# Tuning a minibinder against a clostridial YcxB-like protein

The target is a YcxB-like C-terminal domain-containing protein from Clostridia.

Target sequence: MMEPVYYMEYSESFKIVNEMYTALYKYRNTKAWGPFKVQDIRTKAYEEARKRWAELKRISRKERTVKVSFCEDGFTCVTGDVTQEFSYGEIECICETDTTLALVADKRRKKEGFIALKKGSVKGKNLADLKEFLLKKCTKAGGSIQYL

Starting minibinder: NISKEEKEKILNGIIEAIYMAYEKMKSKGVNSKKIEFRLKRLQKRLKKFQKISQMMDDDDDDDDEDDEDDEEELLYLVQLFYEEAKIILELLQ

Computed backbone of the complex, before any changes:
């Protein structure tokens, strides 16, 4: 098994799920404006997050632990018994919030193509290095990370 | 973790904010369907939250590991109500 260059591990919680849906809805609504923009994004994200969290509560805390391995040739996300493999070449955009780093495989803004990751879960002090690594590997992402 | 007293203070603050918003609309002659819709929706959501909160107090059977997450979810919802009420009051200044 190849060793990852960077590694993330976290257990899902309502807070984390809500942060990731908030990032998704910020991404979907980058052109929205008005005094209620932030509030409406947070409310919509909450509505989806509670549904997802209800599903996740049916499995043990151990089974909802997410492990992300960034290898030289691709990255994998493991949750319980489910493994998802991705190539860096399919990532078209990298974006972030204060808490979330997102790799976007589909600019159509679909949930399935929005791979949200917990920033604080990077082992060691490697977040800046991980961002630089991802910018090099994700050649379609245009050399920058979009703040949401 | 937030105490029962702190939750009640936040809820009372939201109720007061809604009351203040209606009074400001009346005194300033503001007739905004968008603000009225949000106030009515906020009142409806608050009533639903209070009913759910009362039902949870009656259900003491709580032996799972997710109690902290459930409390955090409810706190976040209350904070969403509070922020919306605050935005409405700022618009009515």
């Amino acid at each position: 098994m190849m060793e990852p260059v960077y590694y993330m591990e976290y257990s899902e919680s309502f807070k984390i799920v809500n942060e990731m849906y908030t990032a998704l809805y910020k991404y979907r609504n980058t052109k929205a404006w008005g005094p209620f923009k932030v509030q409406d994004i947070r409310t919509k994200a909450y509505e989806e997050a509670r549904k997802r969290w209800a599903e996740l509560k049916r499995i043990s805390r151990k089974e909802r632990t997410v492990k992300v391995s960034f290898c030289e040739d691709g990255f994998t996300c493991v949750t319980g018994d489910v493994t998802q493999e991705f190539s860096y070449g399919e990532i078209e955009c990298i974006c972030e919030t204060d808490t979330t780093l997102a790799l976007v495989a589909d600019k159509r803004r679909k949930k399935e193509g929005f791979i949200a990751l917990k920033k604080g879960s990077v082992k060691g002090k490697n977040l800046a290095d991980l961002k630089e690594f991802l910018l090099k590997k994700c050649t379609k992402a245009g050399g920058s990370i979009q703040y949401l | 973790n937030i105490s029962k007293e702190e939750k009640e203070k936040i809820l009372n603050g939201i109720i007061e904010a809604i009351y203040m918003a209606y009074e400001k609309m009346k005194s300033k002659g503001v007739n905004s369907k968008k603000i009225e819709f949000r106030l009515k929706r906020l009142q409806k959501r608050l009533k639903k939250f209070q009913k759910i909160s009362q039902m949870m107090d009656d259900d003491d059977d709580d032996d799972d590991e997710d109690d902290e997450d459930d409390e955090e979810e409810l706190l976040y919802l209350v904070q969403l109500f509070y922020e919306e009420a605050k935005i409405i009051l700022e618009l009515l200044q």

All structures and outcomes described here are computed predictions, and none comes from an experiment.

## Along the binder's third helix

Round 1 replaces L with Y at position 91, near the end of helix 3, where the leucine rests against target P35 and F36. The prediction suggests essentially unchanged binding, and the starting sequence remains the best design so far. The tyrosine keeps F36 but lets go of P35. Nearby, binder I35 reaches F36 and binder R41 pairs with target D40. This end of the interface seems to have room for a ring without rewarding one.

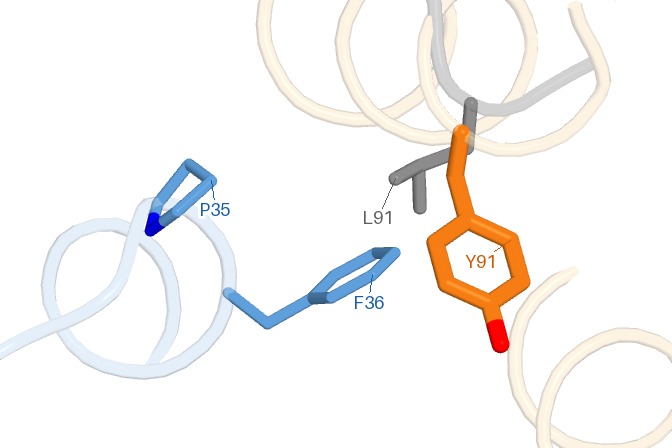
L to Y at position 91 beside target P35 and F36, with the old side chain gray, the new one orange and target residues blue. Dashes in these pictures mark polar contacts in a single prediction; a bond that most other predictions lack is treated as absent in the text.

Round 2 combines R to K at position 38, E to D at position 65 and Y to H at position 76. R38, on helix 2, lies against target F36 and forms a salt bridge with D40, while E65 only grazes target R61 and R64. Y76 nestles among target N18, R42 and Y46, hydrogen bonding to N18 and R42. Together, the replacements are a severe setback for predicted binding and are dropped. The binder can no longer be placed reliably, so there are no new contacts to read, and no single replacement can be blamed.

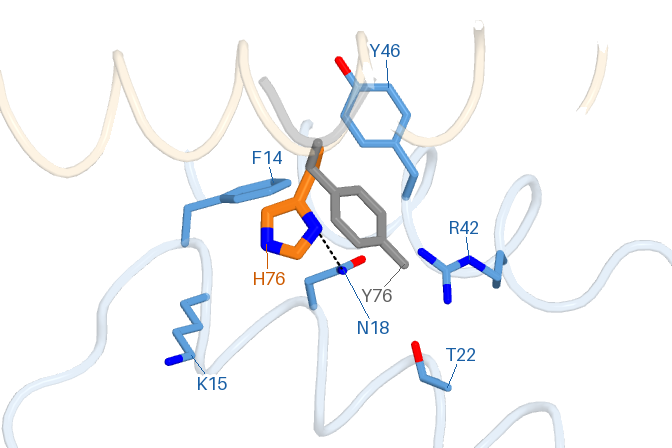
Y to H at position 76, with target F14, K15, N18, T22, R42 and Y46.

Round 3 makes Y to F at position 76, removing just the hydroxyl from the tyrosine that bonds to target N18 and R42. When this enters the best design so far, predicted binding declines, so the tyrosine stays. The phenyl ring still meets target N18 and Y46, but the hydrogen bonds are gone. This partly polar site probably asks for a polar tip as well as a ring.

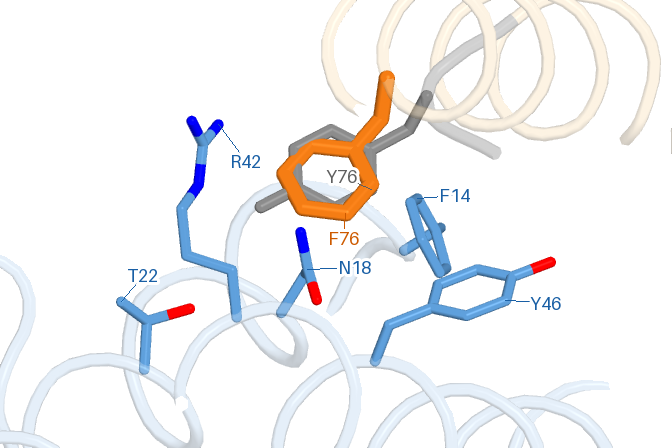
Y to F at position 76, among target F14, N18, T22, R42 and Y46.

Round 4 tries I to D at position 87, where the isoleucine covers target P35 and F36. The replacement leaves a far weaker predicted binder, with no dependable docking arrangement, and is discarded. The likely trouble is that aspartate gives up nonpolar contact and brings a charge to proline and phenylalanine rings, which cannot make up for the water it would shed.

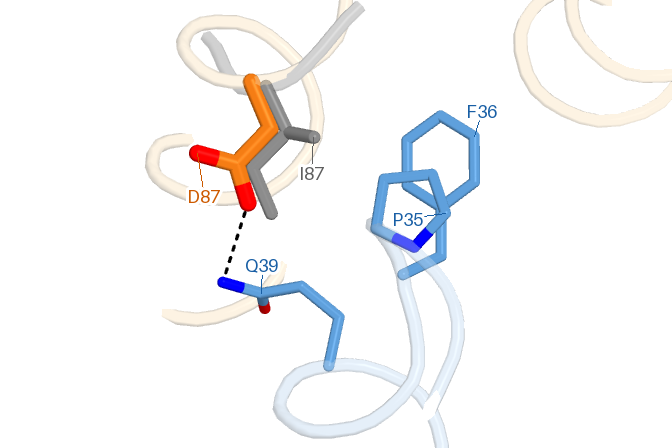
I to D at position 87, next to target P35, F36 and Q39.

Round 5 makes D to E at position 66, whose aspartate lies along target K57 and pairs with R64. In this variant the modelled interaction is about as good as before, and D66 is retained. The longer glutamate only brushes K57 and loses the salt bridge, which suggests that this particular ion pair contributes little.

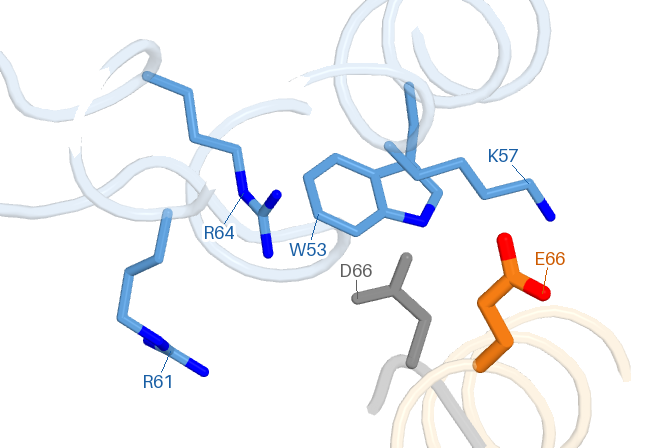
D to E at position 66, with target W53, K57, R61 and R64.

Round 6 pairs E to D at position 72 with L to V at position 80. E72 touches target K15, while L80 sits against target R42 and Y46 and has a backbone hydrogen bond with Q39. The pair is predicted to disfavor complex formation strongly and is set aside. No trustworthy arrangement of the complex emerges. Both side chains get shorter, and valine suits a helix less well than leucine, but their effects cannot be separated.

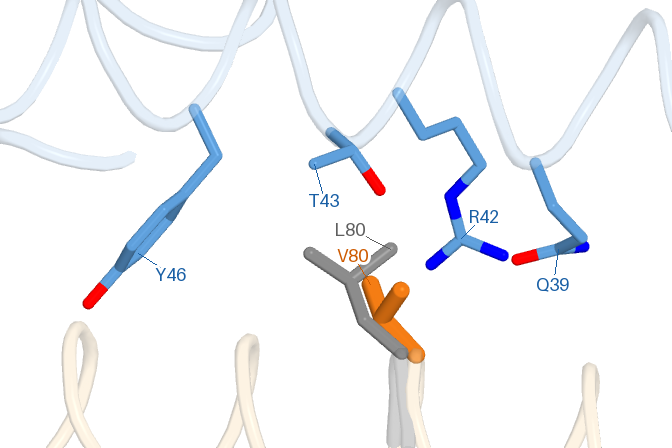
L to V at position 80, facing target Q39, R42, T43 and Y46.

## Around the target's arginines

Round 7 brings K to Y at position 48, E to D at position 65 and Q to E at position 79. Neither K48 nor Q79 has a lasting contact with the target, and E65 merely skims target R61 and R64. The calculation suggests better binding, and this becomes the best design so far.

From helix 2, Y48 now lies against target Y46, E47 and R50, hydrogen bonding to E47 and R50. D65 forms a salt bridge with target R61, as E79 does with target R42. Binder R41 and K44 also pair with target D40 and E47 respectively, though binder I87 slips off target P35, and binder R38 and I88 leave target F36. The gain plausibly comes from putting idle positions to work, but this round alone cannot divide the credit.

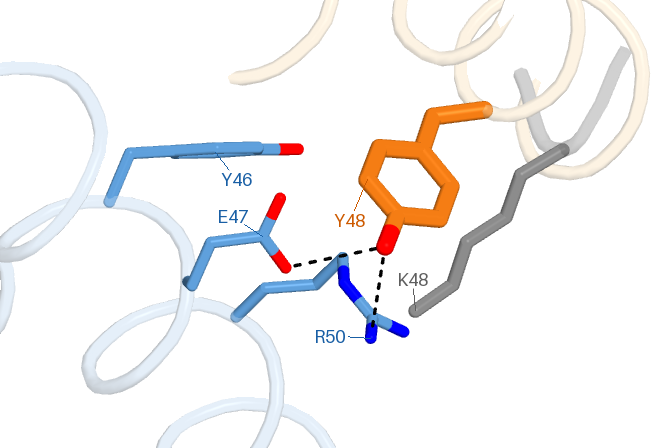
K to Y at position 48 near target Y46, E47 and R50, with the old binder laid onto the new pose.

Round 8 takes D back to E at position 65, where the aspartate is paired with target R61. In this binder the replacement is neutral for predicted binding, so D65 carries forward. Glutamate makes the same salt bridge, and binder D66 also reaches R61. Since either acid serves, the previous gain probably belongs to Y48, E79 or both.

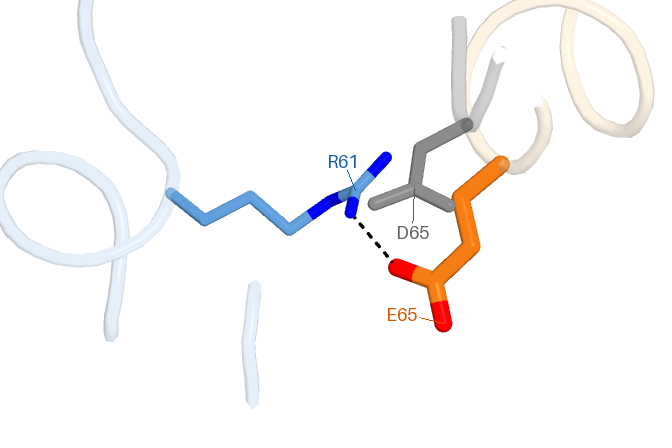
D to E at position 65, beside target R61.

## The target's aromatic surfaces at F36 and Y46

Round 9 makes I to L at position 87, where the isoleucine now touches target F36 and Q39. This leaves a stronger predicted binder, which becomes the best design so far. Leucine keeps those neighbors and recovers target P35, while binder R38 settles back against F36. The two side chains are the same size, so shape is the likely explanation: leucine branches farther from the backbone and may spread better over this patch.

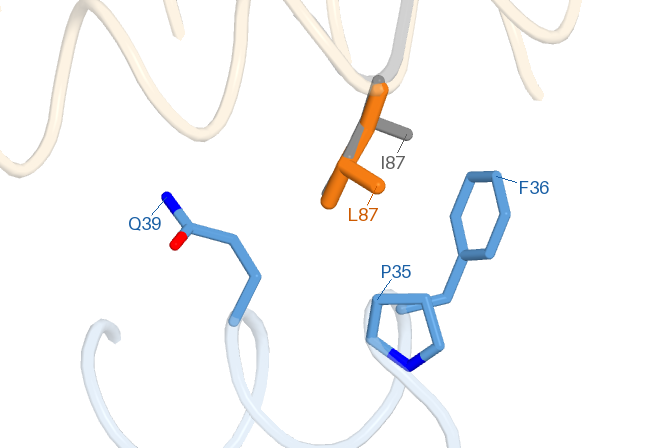
I to L at position 87, against target P35, F36 and Q39.

Round 10 tries Y to V at position 76. The tyrosine at this stage contacts target F14, N18 and Y46 and hydrogen bonds to R42. In the valine variant the computed interaction is weakened, and Y76 is kept. Valine still touches F14 and Y46 but reaches neither N18 nor R42. Binder E73 gains a salt bridge to target R50, while binder K44 and Y48 lose their polar links to target E47. As with phenylalanine, nonpolar contact alone appears insufficient here.

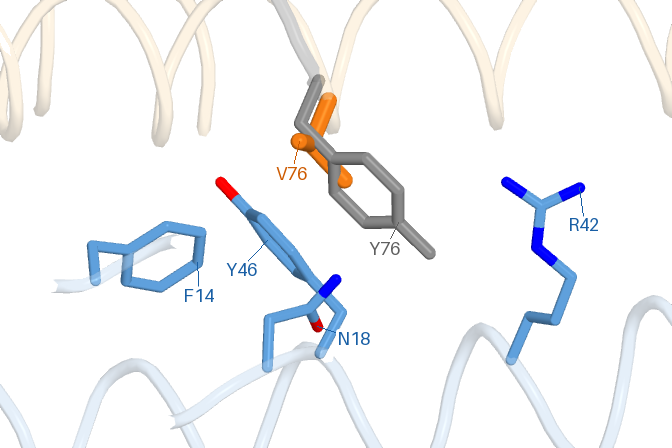
Y to V at position 76, with target F14, N18, R42 and Y46.

Round 11 makes L to F at position 87, where leucine spans target P35, F36 and Q39. This is expected to disfavor complex formation, and leucine stays. The ring meets the same residues, but binder L80 and E84 lose their hydrogen bonds with target Q39. The extra bulk may disturb that glutamine, so size seems to matter here along with nonpolar character.

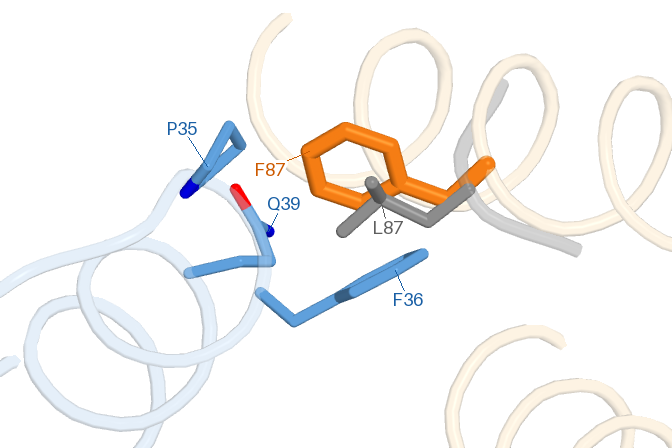
L to F at position 87, alongside target P35, F36 and Q39.

## Polar contacts near target Q39 and F14

Round 12 combines E to Y at position 72, E to V at position 83 and E to N at position 84. E72 leans on target K15, E83 hardly reaches target Q39 and R42, and E84 hydrogen bonds to Q39. The prediction points to much poorer binding, and none is kept. Y72 touches target F14 and K15, and both V83 and N84 touch Q39, but the hydrogen bond from position 84 is missing. Binder K44 and Y48 also disengage from target E47. The lost bonds and the removal of negative charge opposite a largely basic surface could both contribute.

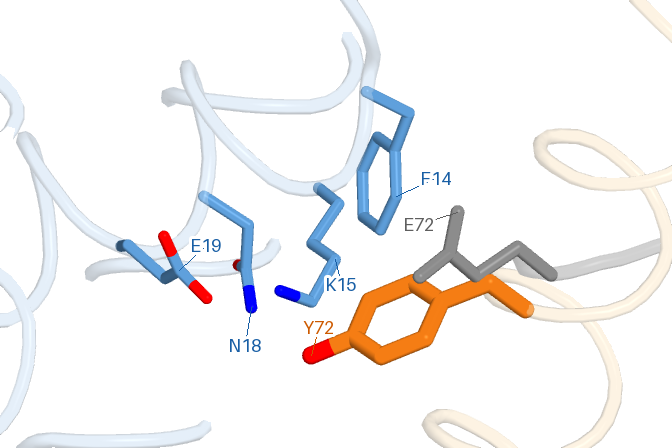
E to Y at position 72, near target F14, K15, N18 and E19.

Round 13 makes R to T at position 41 and E to I at position 84. R41 pairs with target D40 and lies over T43, while E84 rests against target Q39 and bonds to it. Introduced together, they are a major setback for predicted binding and are not adopted. The binder's placement becomes too uncertain to interpret. Threonine cannot form the salt bridge, nor isoleucine the side-chain hydrogen bond, so either loss or both may be responsible.

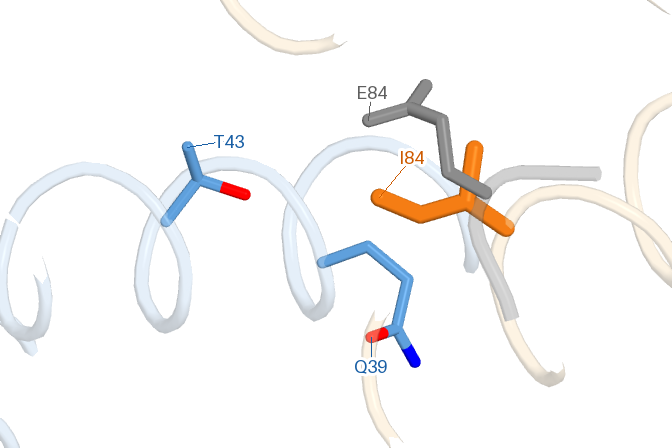
E to I at position 84, beside target Q39 and T43.

Round 14 introduces E to Q at position 73, Y to N at position 76 and L to T at position 91. E73 contacts target F14 and hydrogen bonds to Y46, Y76 spans target F14, N18, R42 and Y46, and L91 covers target F36. With these replacements, modelled binding declines sharply, and the best design so far stands. Q73 keeps F14 and bonds to target R50, but N76 retains only Y46, and T91 scarcely meets F36. Smaller polar residues probably cover these aromatic surfaces poorly. That fits the earlier results at position 76, though its share here is unknown.

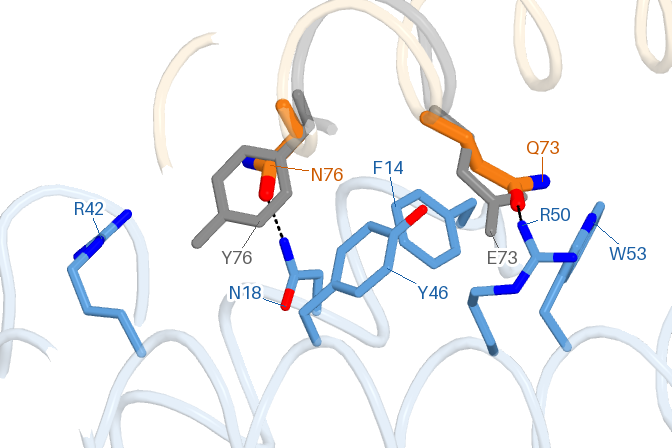
E to Q at position 73 and Y to N at position 76, with target F14, N18, R42, Y46, R50 and W53.

Round 15 couples E to D at position 73 with E to Y at position 83. E73 sits against target F14 and Y46, while E83 lies at the fringe of target Q39 and R42. The pair leaves a much weaker predicted binder and is dropped. Locally little looks amiss: D73 keeps the glutamate's contacts and adds a salt bridge to target R50, and Y83 meets Q39. Binder Y48 does lose target E47, and binder D69 loses target S13, but the contacts do not readily explain so large a fall.

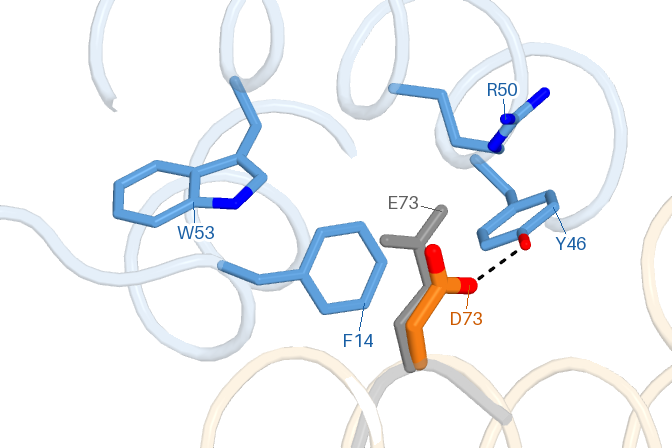
E to D at position 73, among target F14, Y46, R50 and W53.

Round 16 makes R to L at position 45 and D to N at position 69. R45 touches target T43, while D69 lies against target S13 and W53 and hydrogen bonds to the backbone of F14. In this variant the predicted interaction is strengthened, and both replacements are kept. L45 has no persistent target contact, and N69 does what the aspartate did. Binder E72 and E83 settle against target F14 and Q39 respectively, while binder D66 loses target R64. A neutral amide may be easier to bury beside the tryptophan, or leucine may steady helix 2, but the contacts settle neither the reason nor the credit.

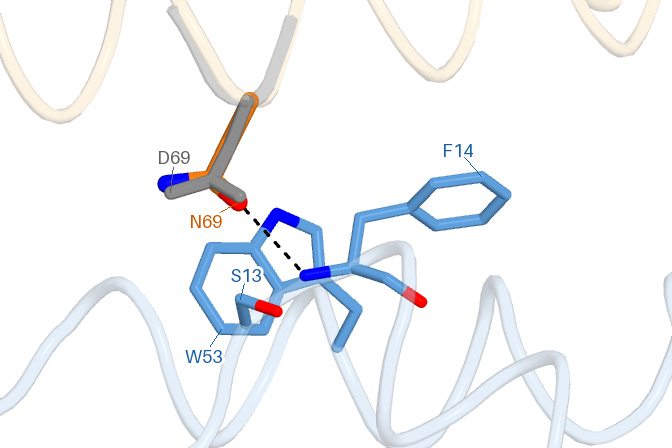
D to N at position 69, with target S13, F14 and W53.

## The whole interface

The best design overall comes from round 16 and is predicted to bind far better than the start. It carries the new residues L45, Y48, D65, N69, E79 and L87.

Final sequence: NISKEEKEKILNGIIEAIYMAYEKMKSKGVNSKKIEFRLKRLQKLLKYFQKISQMMDDDDDDDDDDDENDEEELLYLVELFYEEAKLILELLQ

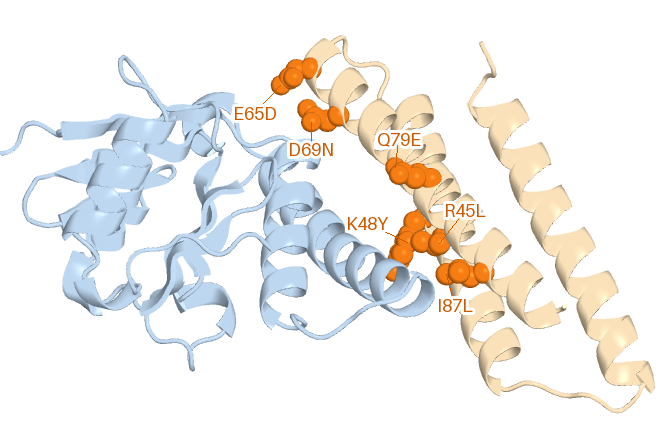
The final complex, with the target pale blue, the binder pale orange and the side chains that differ from the start as orange spheres.

The predictions favor a binder whose third helix covers the target's exposed rings while satisfying the polar groups between them. The clearest preferences are at binder positions 76 and 87. Position 76 does best with tyrosine, whose ring meets target F14 and Y46 while its hydroxyl reaches R42. Position 87 does best with a medium aliphatic side chain over target P35 and F36, leucine ahead of isoleucine. Binder E73, L77 and L80 surround target Y46, binder E84 bonds to target Q39, and binder L91 completes the cover of target F36.

Around this core, the favored designs match charges, with binder R38, R41 and K44 facing target D40 and E47, and binder D65, D70 and E79 facing the target's basic side chains. Binder Y48 with E79, and L45 with N69, are supported only in combination. Positions 65 and 66 accept either acid, and position 91 tolerates tyrosine.

The predictions argue against removing the hydroxyl at position 76 and against placing an acid or a bulky ring at position 87. They also counsel caution over shortening binder E73 or L80 and over giving up the polar contacts of binder R41 and E84, although those warnings come only from combined replacements.